# A nanobody on ribosomal protein L38e: design review of the interface

## How the starting design sits

The target was ribosomal protein L38e from leotiomyceta, possibly one domain of it, and the binder was a nanobody, a single antibody domain that binds through three loops: CDR1, CDR2 and CDR3. Every structure and every outcome described here was computed, not measured, so whether any of these designs binds is unknown. Residues are numbered sequentially along each chain, not by an antibody scheme.

Target sequence: MPSQVTDIKEFIEICRRKDASSAHVKKTSPQQIKFKVRCNRYLYTLVLKDQDKAEKLKQSLPPSLTISDVPKKNQKGKRVAK

Starting nanobody sequence: QVQLQESGGGLVQAGGSLRLSCTASGRTSSIATVGWFRQAPGKEREFVATVLVLVDLADYADSVKGRFTISRDNAKNTVYLQMNSLKPEDTAVYYCAAALRGFTSDERYFNYWGQGTQVTVSS

Backbone model:
């Protein structure tokens, strides 16, 4: 059952739980950045409208938690040498 | 670079109180978390408390919960540790530390460290 969280402090607390396995950050529109954290039973979602606040939140998540940006297709190293 | 300076240590009787201060200078806008750690003679350094800069979210070691409070003054780039109901077991050198990324109690993620301040609690 998905859960939407509206409080930044609460979202960070969920990210600190032992059962939090990964987090994803996705910009779905110019004014909507979604943070998702996967726990054993639930996927928790926080929605932000401010990109600067979203960057500060990424900086503040537990360092042991794996965080990915989605989508992440910036231009670097188009070829991987064999 | 970030530099940290602790102050406020000293000698106090058991049951007493002290407030430690940690003032940050340099690239302080890059700090995500400030924490306090302590080391007693002959023991490994241990976590005491941390506070997240983004919001006032704090975490404490079980041994100090309910007695110690961490707080911040953003205008002064200063973090405080209010230590109440002190016990002889709290005797240690207390270190302020800063992490550039993450909210954590794990000392391995702290990038910058102060010189330490001695707290001695007499029985």
């Amino acid at each position: 059952m998905p859960s939407q969280v509206t409080d930044i402090k609460e979202f960070i607390e969920i990210c600190r739980r032992k059962d939090a396995s990964s987090a994803h950050v996705k910009k779905t529109s110019p004014q909507q950045i979604k943070f998702k954290v996967r726990c054993n039973r639930y996927l928790y979602t926080l929605v932000l409208k401010d990109q600067d606040k979203a960057e500060k939140l990424k900086q503040s998540l537990p360092p042991s938690l794996t965080i990915s940006d989605v989508p992440k297709k910036n231009q670097k190293g188009k070829r991987v040498a064999k | 670079q970030v530099q940290l300076q602790e102050s406020g240590g000293g000698l106090v009787q058991a049951g007493g109180s002290l407030r430690l201060s940690c003032t940050a200078s340099g690239r302080t806008s890059s700090i995500a978390t400030v924490g306090w750690f302590r080391q007693a003679p002959g023991k490994e350094r241990e976590f005491v408390a941390t506070v997240l800069v983004l919001v006032d979210l704090a975490d404490y070691a079980d041994s100090v919960k309910g007695r110690f409070t961490i707080s911040r003054d953003n205008a002064k780039n200063t973090v405080y540790l209010q230590m109440n109901s002190l016990k002889p077991e709290d005797t240690a050198v207390y270190y302020c530390a800063a992490a550039l990324r993450g909210f954590t109690s794990d000392e391995r993620y702290f990038n910058y460290w102060g010189q330490g301040t001695q707290v001695t609690v007499s029985s």

The starting design was modelled across two target helices and the loop that follows them. CDR2 covered the first helix: V55 lay against target I8 and K9, L57 against I12 and E13, and L52 against I12 and S60, while D59 formed a salt bridge with R16. L54 reached the second helix at K56 and L57. CDR1 met the same helix at Q59, through A32 and the backbone of S30. CDR3 closed the other side. The backbones of L100 and G102 hydrogen-bonded to Q59, F103 sat against R16 with a backbone bond to S60, and T104 and Y109 rested on P63.

Each trial below was built on the best design so far, called the parent, and judged against it.

## CDR2 on the first helix, with CDR3 alongside

Trial 1 tested a single edit, V55P, in CDR2. It underperformed the starting design in silico, by a plain margin, and V55 was kept. In the parent, the valine packed against target I8 and K9. With proline there, the model no longer placed the binder with confidence, so the new contacts cannot be read. Proline is rigid and may have suited this loop poorly, though that is an inference.

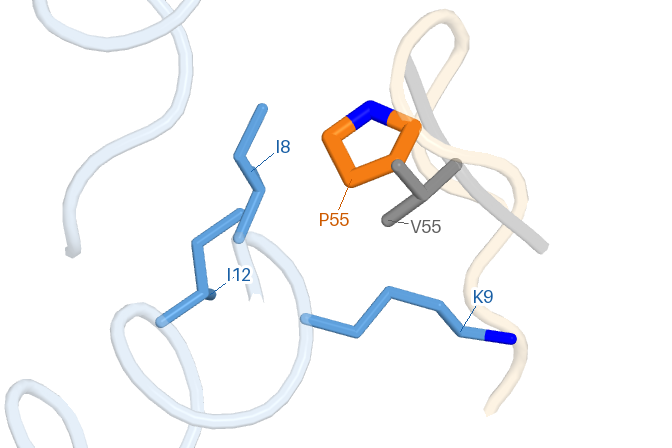
V55P in CDR2, with the old side chain in gray, the new one in orange and target residues I8, K9 and I12 in blue. Here and below, any dashes link polar atoms that lie close in one sampled model; the discussion ignores those that don't recur across predictions.

Trial 2 combined D56F and L57I in CDR2 with F103M in CDR3. The set came out ahead in the prediction, and all three edits were carried forward. D56 had only grazed target K9, whereas F56 made a backbone hydrogen bond to it. I57 kept the contacts with I12 and E13 and added K9 and R16. M103 stayed against R16 but gave up the backbone bond to S60. The wider nonpolar contact at position 57 may have helped, but the trial could not divide the credit among the three.

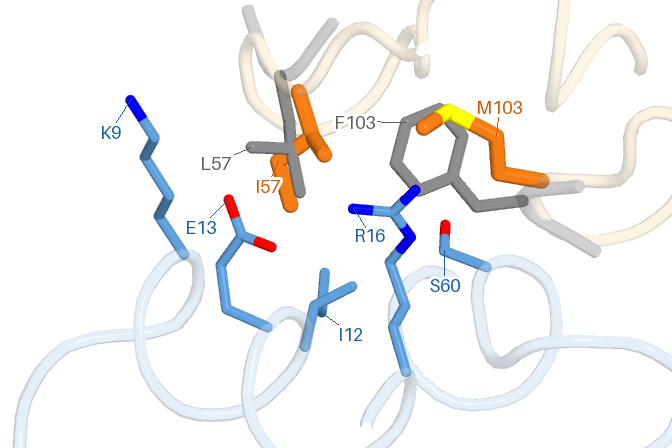
L57I and F103M, with target residues K9, I12, E13, R16 and S60.

Trial 3 made one edit, F110Y, near the end of CDR3. Predicted affinity was higher than the parent's, and Y110 was carried forward. Neither the phenylalanine nor the tyrosine held a steady contact with the target, so the interface does not explain the gain. The edit adds a hydroxyl to an aromatic ring, and any benefit presumably arose within the nanobody itself.

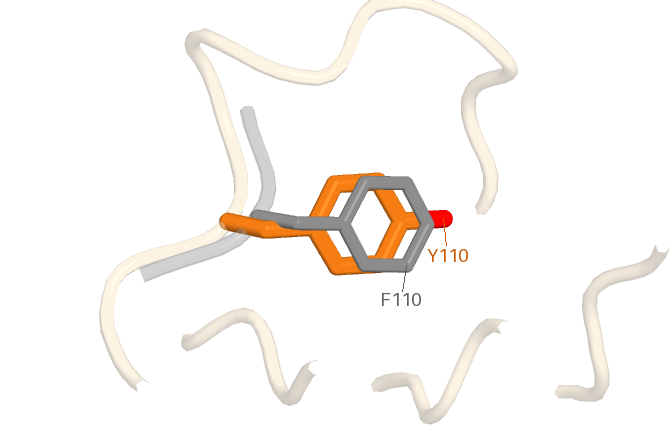
F110Y in CDR3, a position with no target residue close enough to be drawn.

## Three loops across K9, R16 and Q59

Trial 4 brought together L54R and I57L in CDR2 with L100I and R101M in CDR3. The combination was expected to reduce affinity by a large margin, and the parent stood. Before the edits, L54 packed on target K56, L57 and S60, and I57 on K9, I12, E13 and R16. L100 held Q59 through its backbone, and the R101 side chain hydrogen-bonded to the backbone of P63. Afterwards the binder had no reliable placement. An arginine at position 54 would bring positive charge towards K56, a likely source of repulsion, but four edits changed at once.

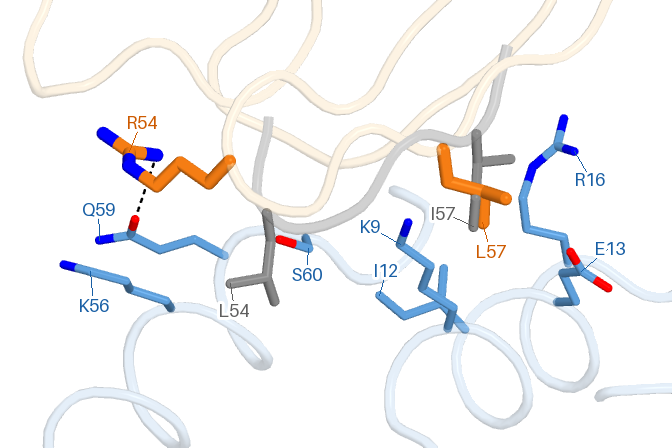
I57L and L54R, with target residues K9, I12, E13, R16, K56, Q59 and S60.

Trial 5 joined I31K in CDR1 to L100I, M103R and Y109I in CDR3. It came out far behind in the prediction, and none of the four was kept. In the parent, I31 touched target Q59 only lightly, L100 bonded to Q59 through its backbone, M103 packed on R16 and Y109 on P63. The model lost confidence in the whole arrangement. M103R would set one arginine against another at R16, so like charges may have contributed, without being shown to be the cause.

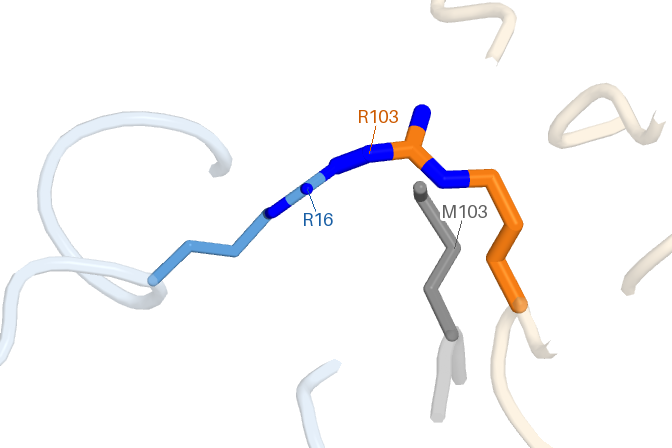
M103R in CDR3, with target residue R16.

Trial 6 paired T33N in CDR1 with F56D and I57L in CDR2, the latter two restoring the starting residues. Predicted affinity was much lower, and the parent was unchanged. Here the pose stayed readable. D56 still made the backbone bond to target K9, and L57 still packed on K9, I12 and E13 but no longer on R16. V55 gained contact with I8, and position 33 touched nothing steadily either way. The lost contact with R16 is the visible deficit, though it seems small beside the size of the drop.

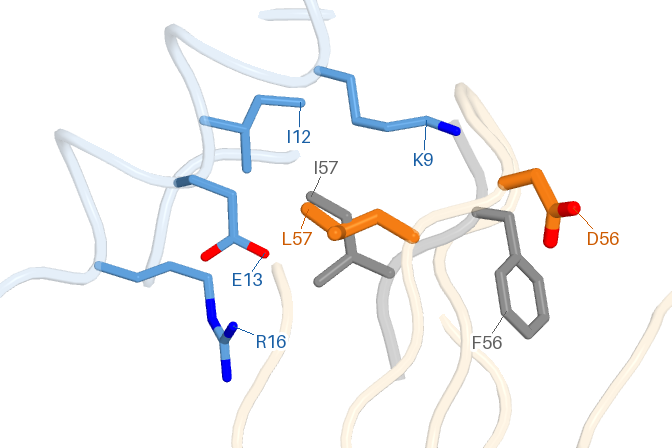
I57L and F56D, with target residues K9, I12, E13 and R16.

Trial 7 made the single edit V34M in CDR1. The prediction put it level with the parent, and V34 remained. Neither side chain had a steady target contact. Both are nonpolar, which fits an exchange that made little difference.

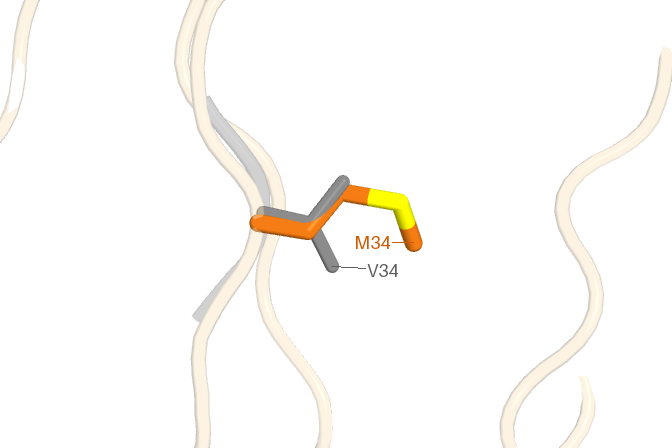
V34M in CDR1, a position with no target residue close enough to be drawn.

## The contacts around I12, S60 and R16

Trial 8 changed one CDR2 residue, L52I. It underperformed the parent in silico by a wide margin, and L52 was retained. The leucine packed on target I12 and S60, where the two helices come within reach of the same side chain. The isoleucine only grazed them. The two residues are equally greasy but differently branched, so shape rather than polarity probably mattered here.

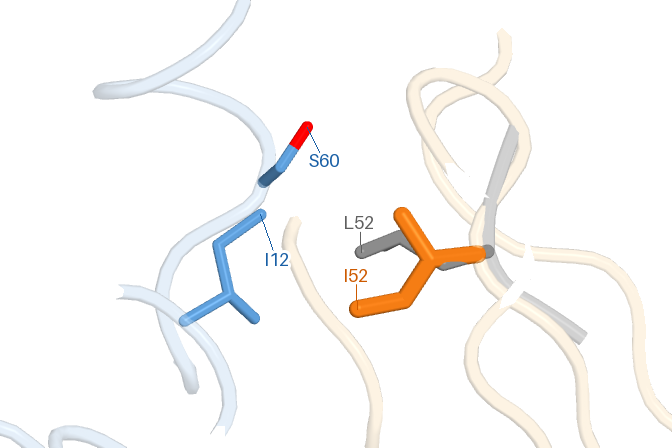
L52I in CDR2, with target residues I12 and S60.

Trial 9 made the edit M103F alone, returning that CDR3 position to its starting residue. It was expected to reduce affinity, and M103 stayed. Both side chains packed on target R16, so that contact does not separate them. The differences lay nearby: the S30 backbone bond to Q59 and the packing of R101 on P63 were both lost. The bulkier, stiffer ring may have disturbed its neighbors. Because nothing else changed, this trial isolates a predicted preference for methionine over phenylalanine.

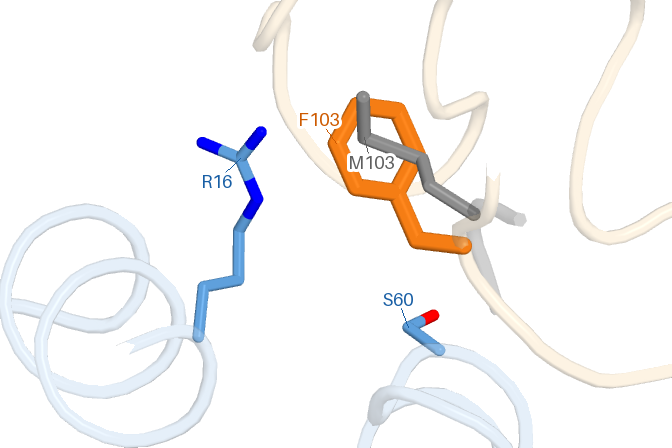
M103F in CDR3, with target residues R16 and S60.

Trial 10 combined S30G and A32E in CDR1 with L54K in CDR2. The set came out far behind in the prediction and was not adopted. The parent had S30 bonded through its backbone to target Q59, A32 packed on Q59, and L54 packed on K56, L57 and S60. No dependable pose emerged with the new residues. Lysine at position 54 would place a positive charge near K56, which may have been unfavorable, though the other two edits could also have contributed.

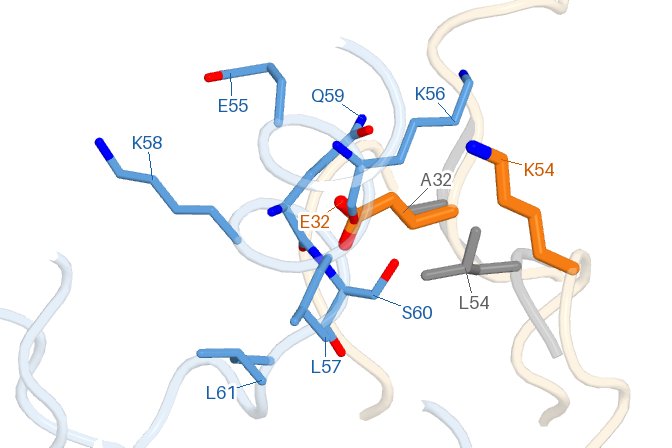
L54K and A32E, laid onto the earlier design's pose, with target residues E55, K56, L57, K58, Q59, S60 and L61.

## P63, Q59 and the edges of the loops

Trial 11 grouped V34M in CDR1 and V53K in CDR2 with E107P and Y109V in CDR3. Together they outperformed the parent in silico, and all four were carried forward. Positions 34, 53 and 107 had no steady target contact before or after. V109 packed on target P63 as Y109 had, so a smaller nonpolar side chain was enough to keep that contact. The listed contacts do not explain the gain. V34M had made no difference alone, which leaves the other three edits, or their combination, as the likelier source.

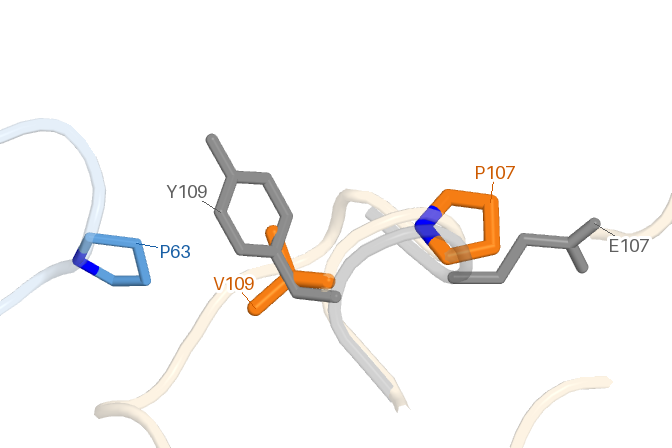
Y109V and E107P in CDR3, with target residue P63.

Trial 12 made one edit in CDR1, S30R. Predicted affinity was about the same, and the parent kept S30. The contact at this position is a hydrogen bond from the binder's backbone to target Q59, and it was present with either residue. Since the side chain does not make that bond, a long charged one could apparently be tolerated.

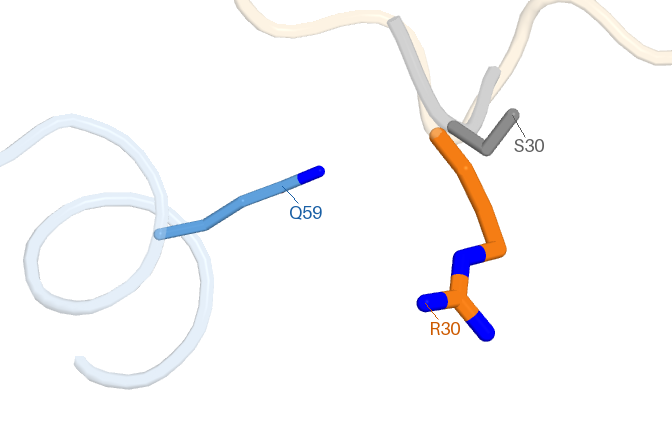
S30R in CDR1, with target residue Q59.

Trial 13 put L52H, L54V and I57D in CDR2 together with R101F in CDR3. Predicted affinity fell by a large margin, and none of the edits was kept. The parent's L52 packed on target I12 and S60, L54 on K56, L57 and S60, and I57 on K9, I12, E13 and R16, while R101 both packed on P63 and bonded to its backbone. The edited binder could not be placed with confidence. Trading nonpolar I57 for a charged aspartate probably weakened the packing on I12, but the trial does not single it out.

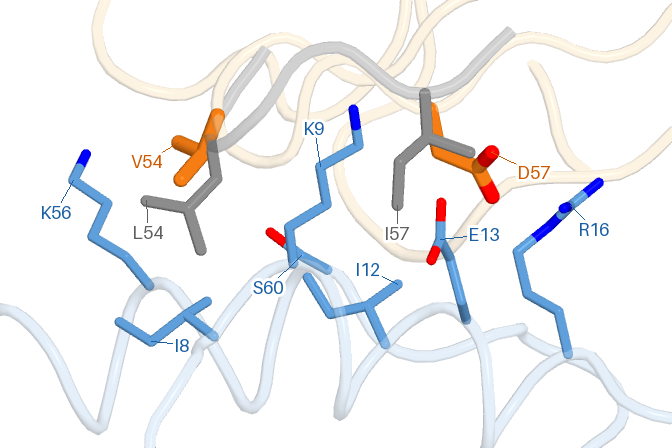
I57D and L54V, laid onto the earlier design's pose, with target residues I8, K9, I12, E13, R16, K56 and S60.

## CDR3 and CDR2 together over the shared surface

Trial 14 combined F56L in CDR2 with L100F and M103P in CDR3. It came out behind in the prediction, and the parent was retained. L56 kept the backbone bond to target K9. F100, however, merely brushed Q59 where L100 had made a backbone bond, and P103 had only weak contact with R16, S60 and P63. The S30 backbone bond to Q59 also disappeared, while G102 gained one to L61. Proline's short, rigid side chain may have been a poor replacement for methionine against R16.

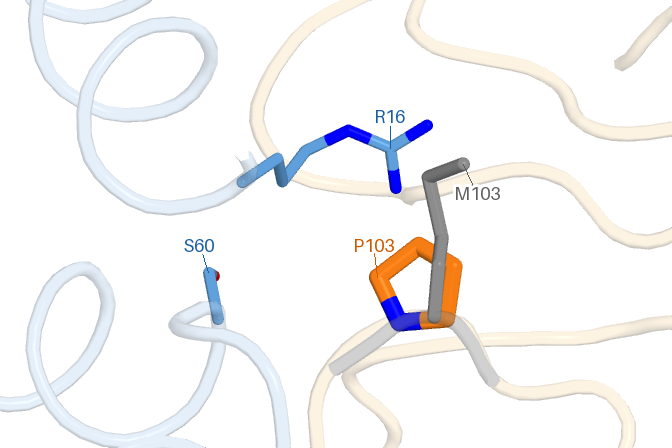
M103P in CDR3, with target residues R16 and S60.

Trial 15 assembled S29Q in CDR1, I57F in CDR2 and V109G in CDR3. The set was expected to reduce affinity strongly, and nothing was carried forward. S29 had bonded through its backbone to target K56, and Q29 only skimmed it. F57 kept I12, E13 and R16 but lost K9, and G109 left P63 uncovered. L54 also lost S60, and R101 its bond to the backbone of P63, while V55 gained I8. Glycine has no side chain to pack on P63, which accounts for that one loss but not necessarily for the whole result.

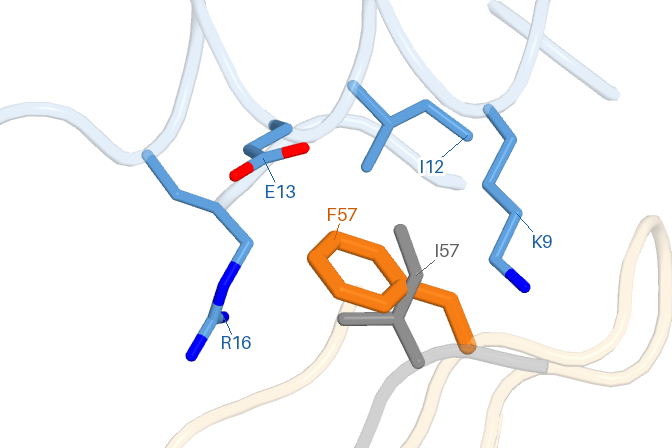
I57F in CDR2, with target residues K9, I12, E13 and R16.

Trial 16 joined A32H in CDR1 and L52H in CDR2 with L100T in CDR3. It underperformed the parent in silico by a large margin, and the parent stood. The original residues had packed on target Q59 from A32 and on I12 and S60 from L52, with L100 holding Q59 through its backbone. The model found no trustworthy pose for the edited binder. Histidine is more polar than leucine and may have been a poor match for I12.

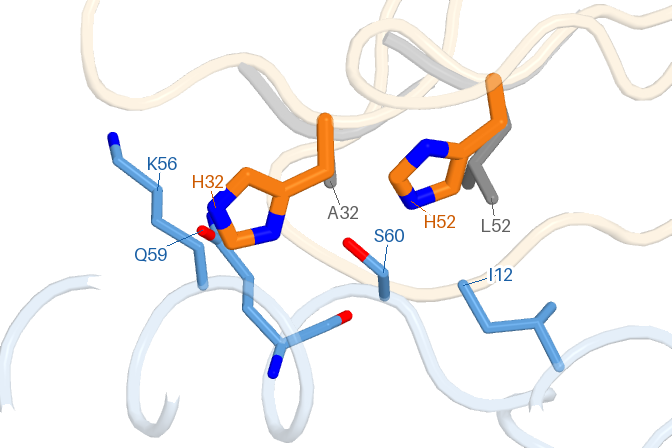
L52H and A32H, laid onto the earlier design's pose, with target residues I12, K56, Q59 and S60.

Trial 17 placed R101L, G102R and V109P together in CDR3. Predicted affinity was far lower, and the parent was kept. R102 retained the backbone bond to target Q59 and added many contacts, packing on Q59, L61, P62, P63 and I67 and bonding to the backbones of P62 and L65. Against that, L101 lost P63 and P109 lost it too. The backbone bonds of S30 and L100 to Q59 vanished, as did L54's contact with S60. The large new side chain may have gained its contacts at its neighbors' expense.

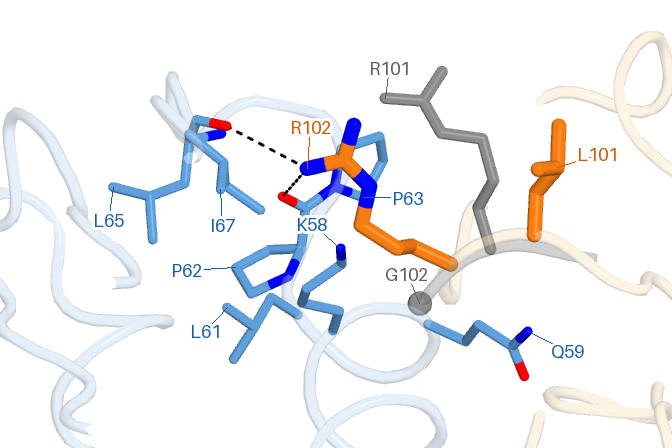
G102R and R101L in CDR3, with target residues K58, Q59, L61, P62, P63, L65 and I67.

Trial 18 combined S29N in CDR1 with I57T and D59G in CDR2. The set came out far behind in the prediction, and no edit was adopted. T57 exchanged broad packing on target K9, I12, E13 and R16 for a hydrogen bond to E13. G59 had no steady contact, so the salt bridge with R16 was gone. N29 scarcely met K56, and L54 lost S60. Removing the negative charge opposite R16 is a plausible part of the loss, alongside the reduced packing at 57.

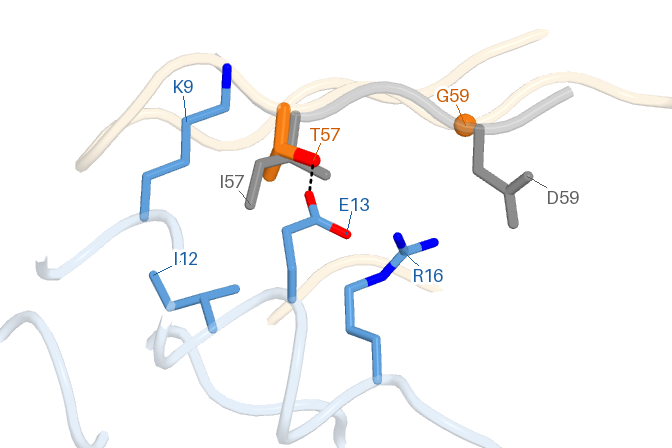
I57T and D59G in CDR2, with target residues K9, I12, E13 and R16.

Trial 19 brought L52M and D59Y in CDR2 together with G102N in CDR3. It was expected to reduce affinity by a large margin, and the parent was unchanged. L52 had packed on target I12 and S60, D59 had bridged to R16, and G102 had bonded backbone to backbone with Q59. None of these could be confirmed in the edited binder, whose placement was uncertain. Tyrosine at 59 lacks the aspartate's negative charge, so the salt bridge could not form, but the three effects cannot be separated.

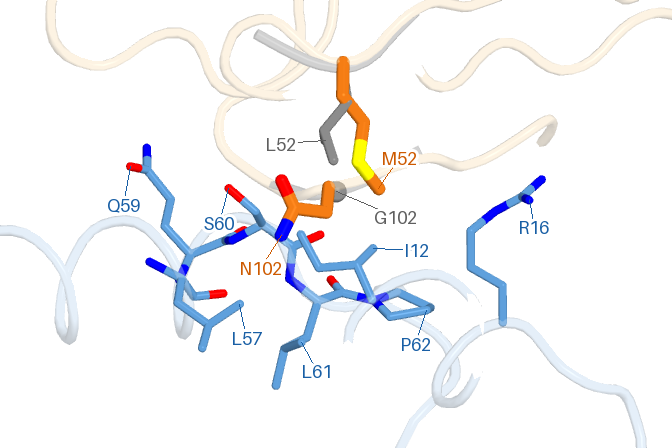
G102N and L52M, laid onto the earlier design's pose, with target residues I12, R16, L57, Q59, S60, L61 and P62.

## The design that stood at the end

The best design overall was the parent that emerged from Trial 11. It carried V34M, V53K, D56F, L57I, F103M, E107P, Y109V and F110Y, and its predicted affinity was far higher than that of the starting design.

Final nanobody sequence: QVQLQESGGGLVQAGGSLRLSCTASGRTSSIATMGWFRQAPGKEREFVATVLKLVFIADYADSVKGRFTISRDNAKNTVYLQMNSLKPEDTAVYYCAAALRGMTSDPRVYNYWGQGTQVTVSS

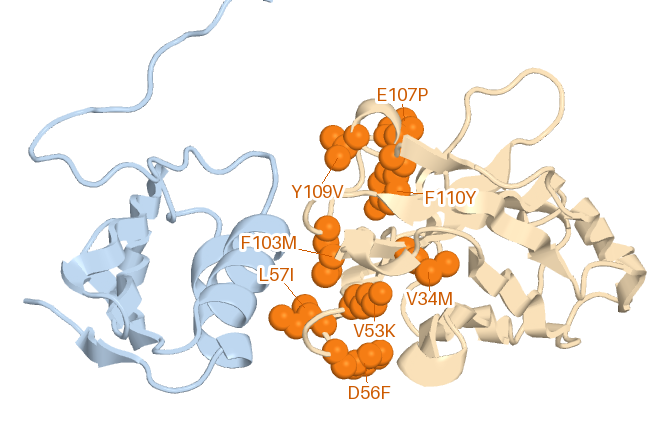
The whole final complex, with the target in pale blue, the binder in pale orange and the side chains that differ from the start as orange spheres.

## What this target wants from a binder

The predictions favor a nonpolar CDR2 over the first helix, with leucine at 52 as the clearest requirement. Isoleucine alone was much worse there, and histidine and methionine both appeared in sets that failed badly. Isoleucine at 57 is the best-supported choice for reaching K9, I12, E13 and R16. Leucine, aspartate, phenylalanine and threonine all fell short there, though always alongside other edits. Valine at 55 was preferred to proline in a direct comparison.

Charge deserves care. Aspartate at 59 suits R16, and both sets that removed it did much worse. Positive side chains at 54, near K56, or at 103, near R16, are best avoided, although neither was tested alone. Methionine at 103 has firmer support, having beaten phenylalanine directly.

Around Q59, the predictions favor keeping A32, L100 and G102, whose replacements appeared only in losing sets. Position 30 is more forgiving, since its contact comes from the backbone and arginine was tolerated. At P63, a modest nonpolar residue such as valine at 109 serves well, and arginine at 101 is worth keeping. Glycine and proline at 109 both lost the contact.

Two cautions remain. The gain from F110Y came without any target contact, so residues behind the interface deserve attention. G102R added many contacts within a set that did far worse, so new contacts should be weighed against those they displace.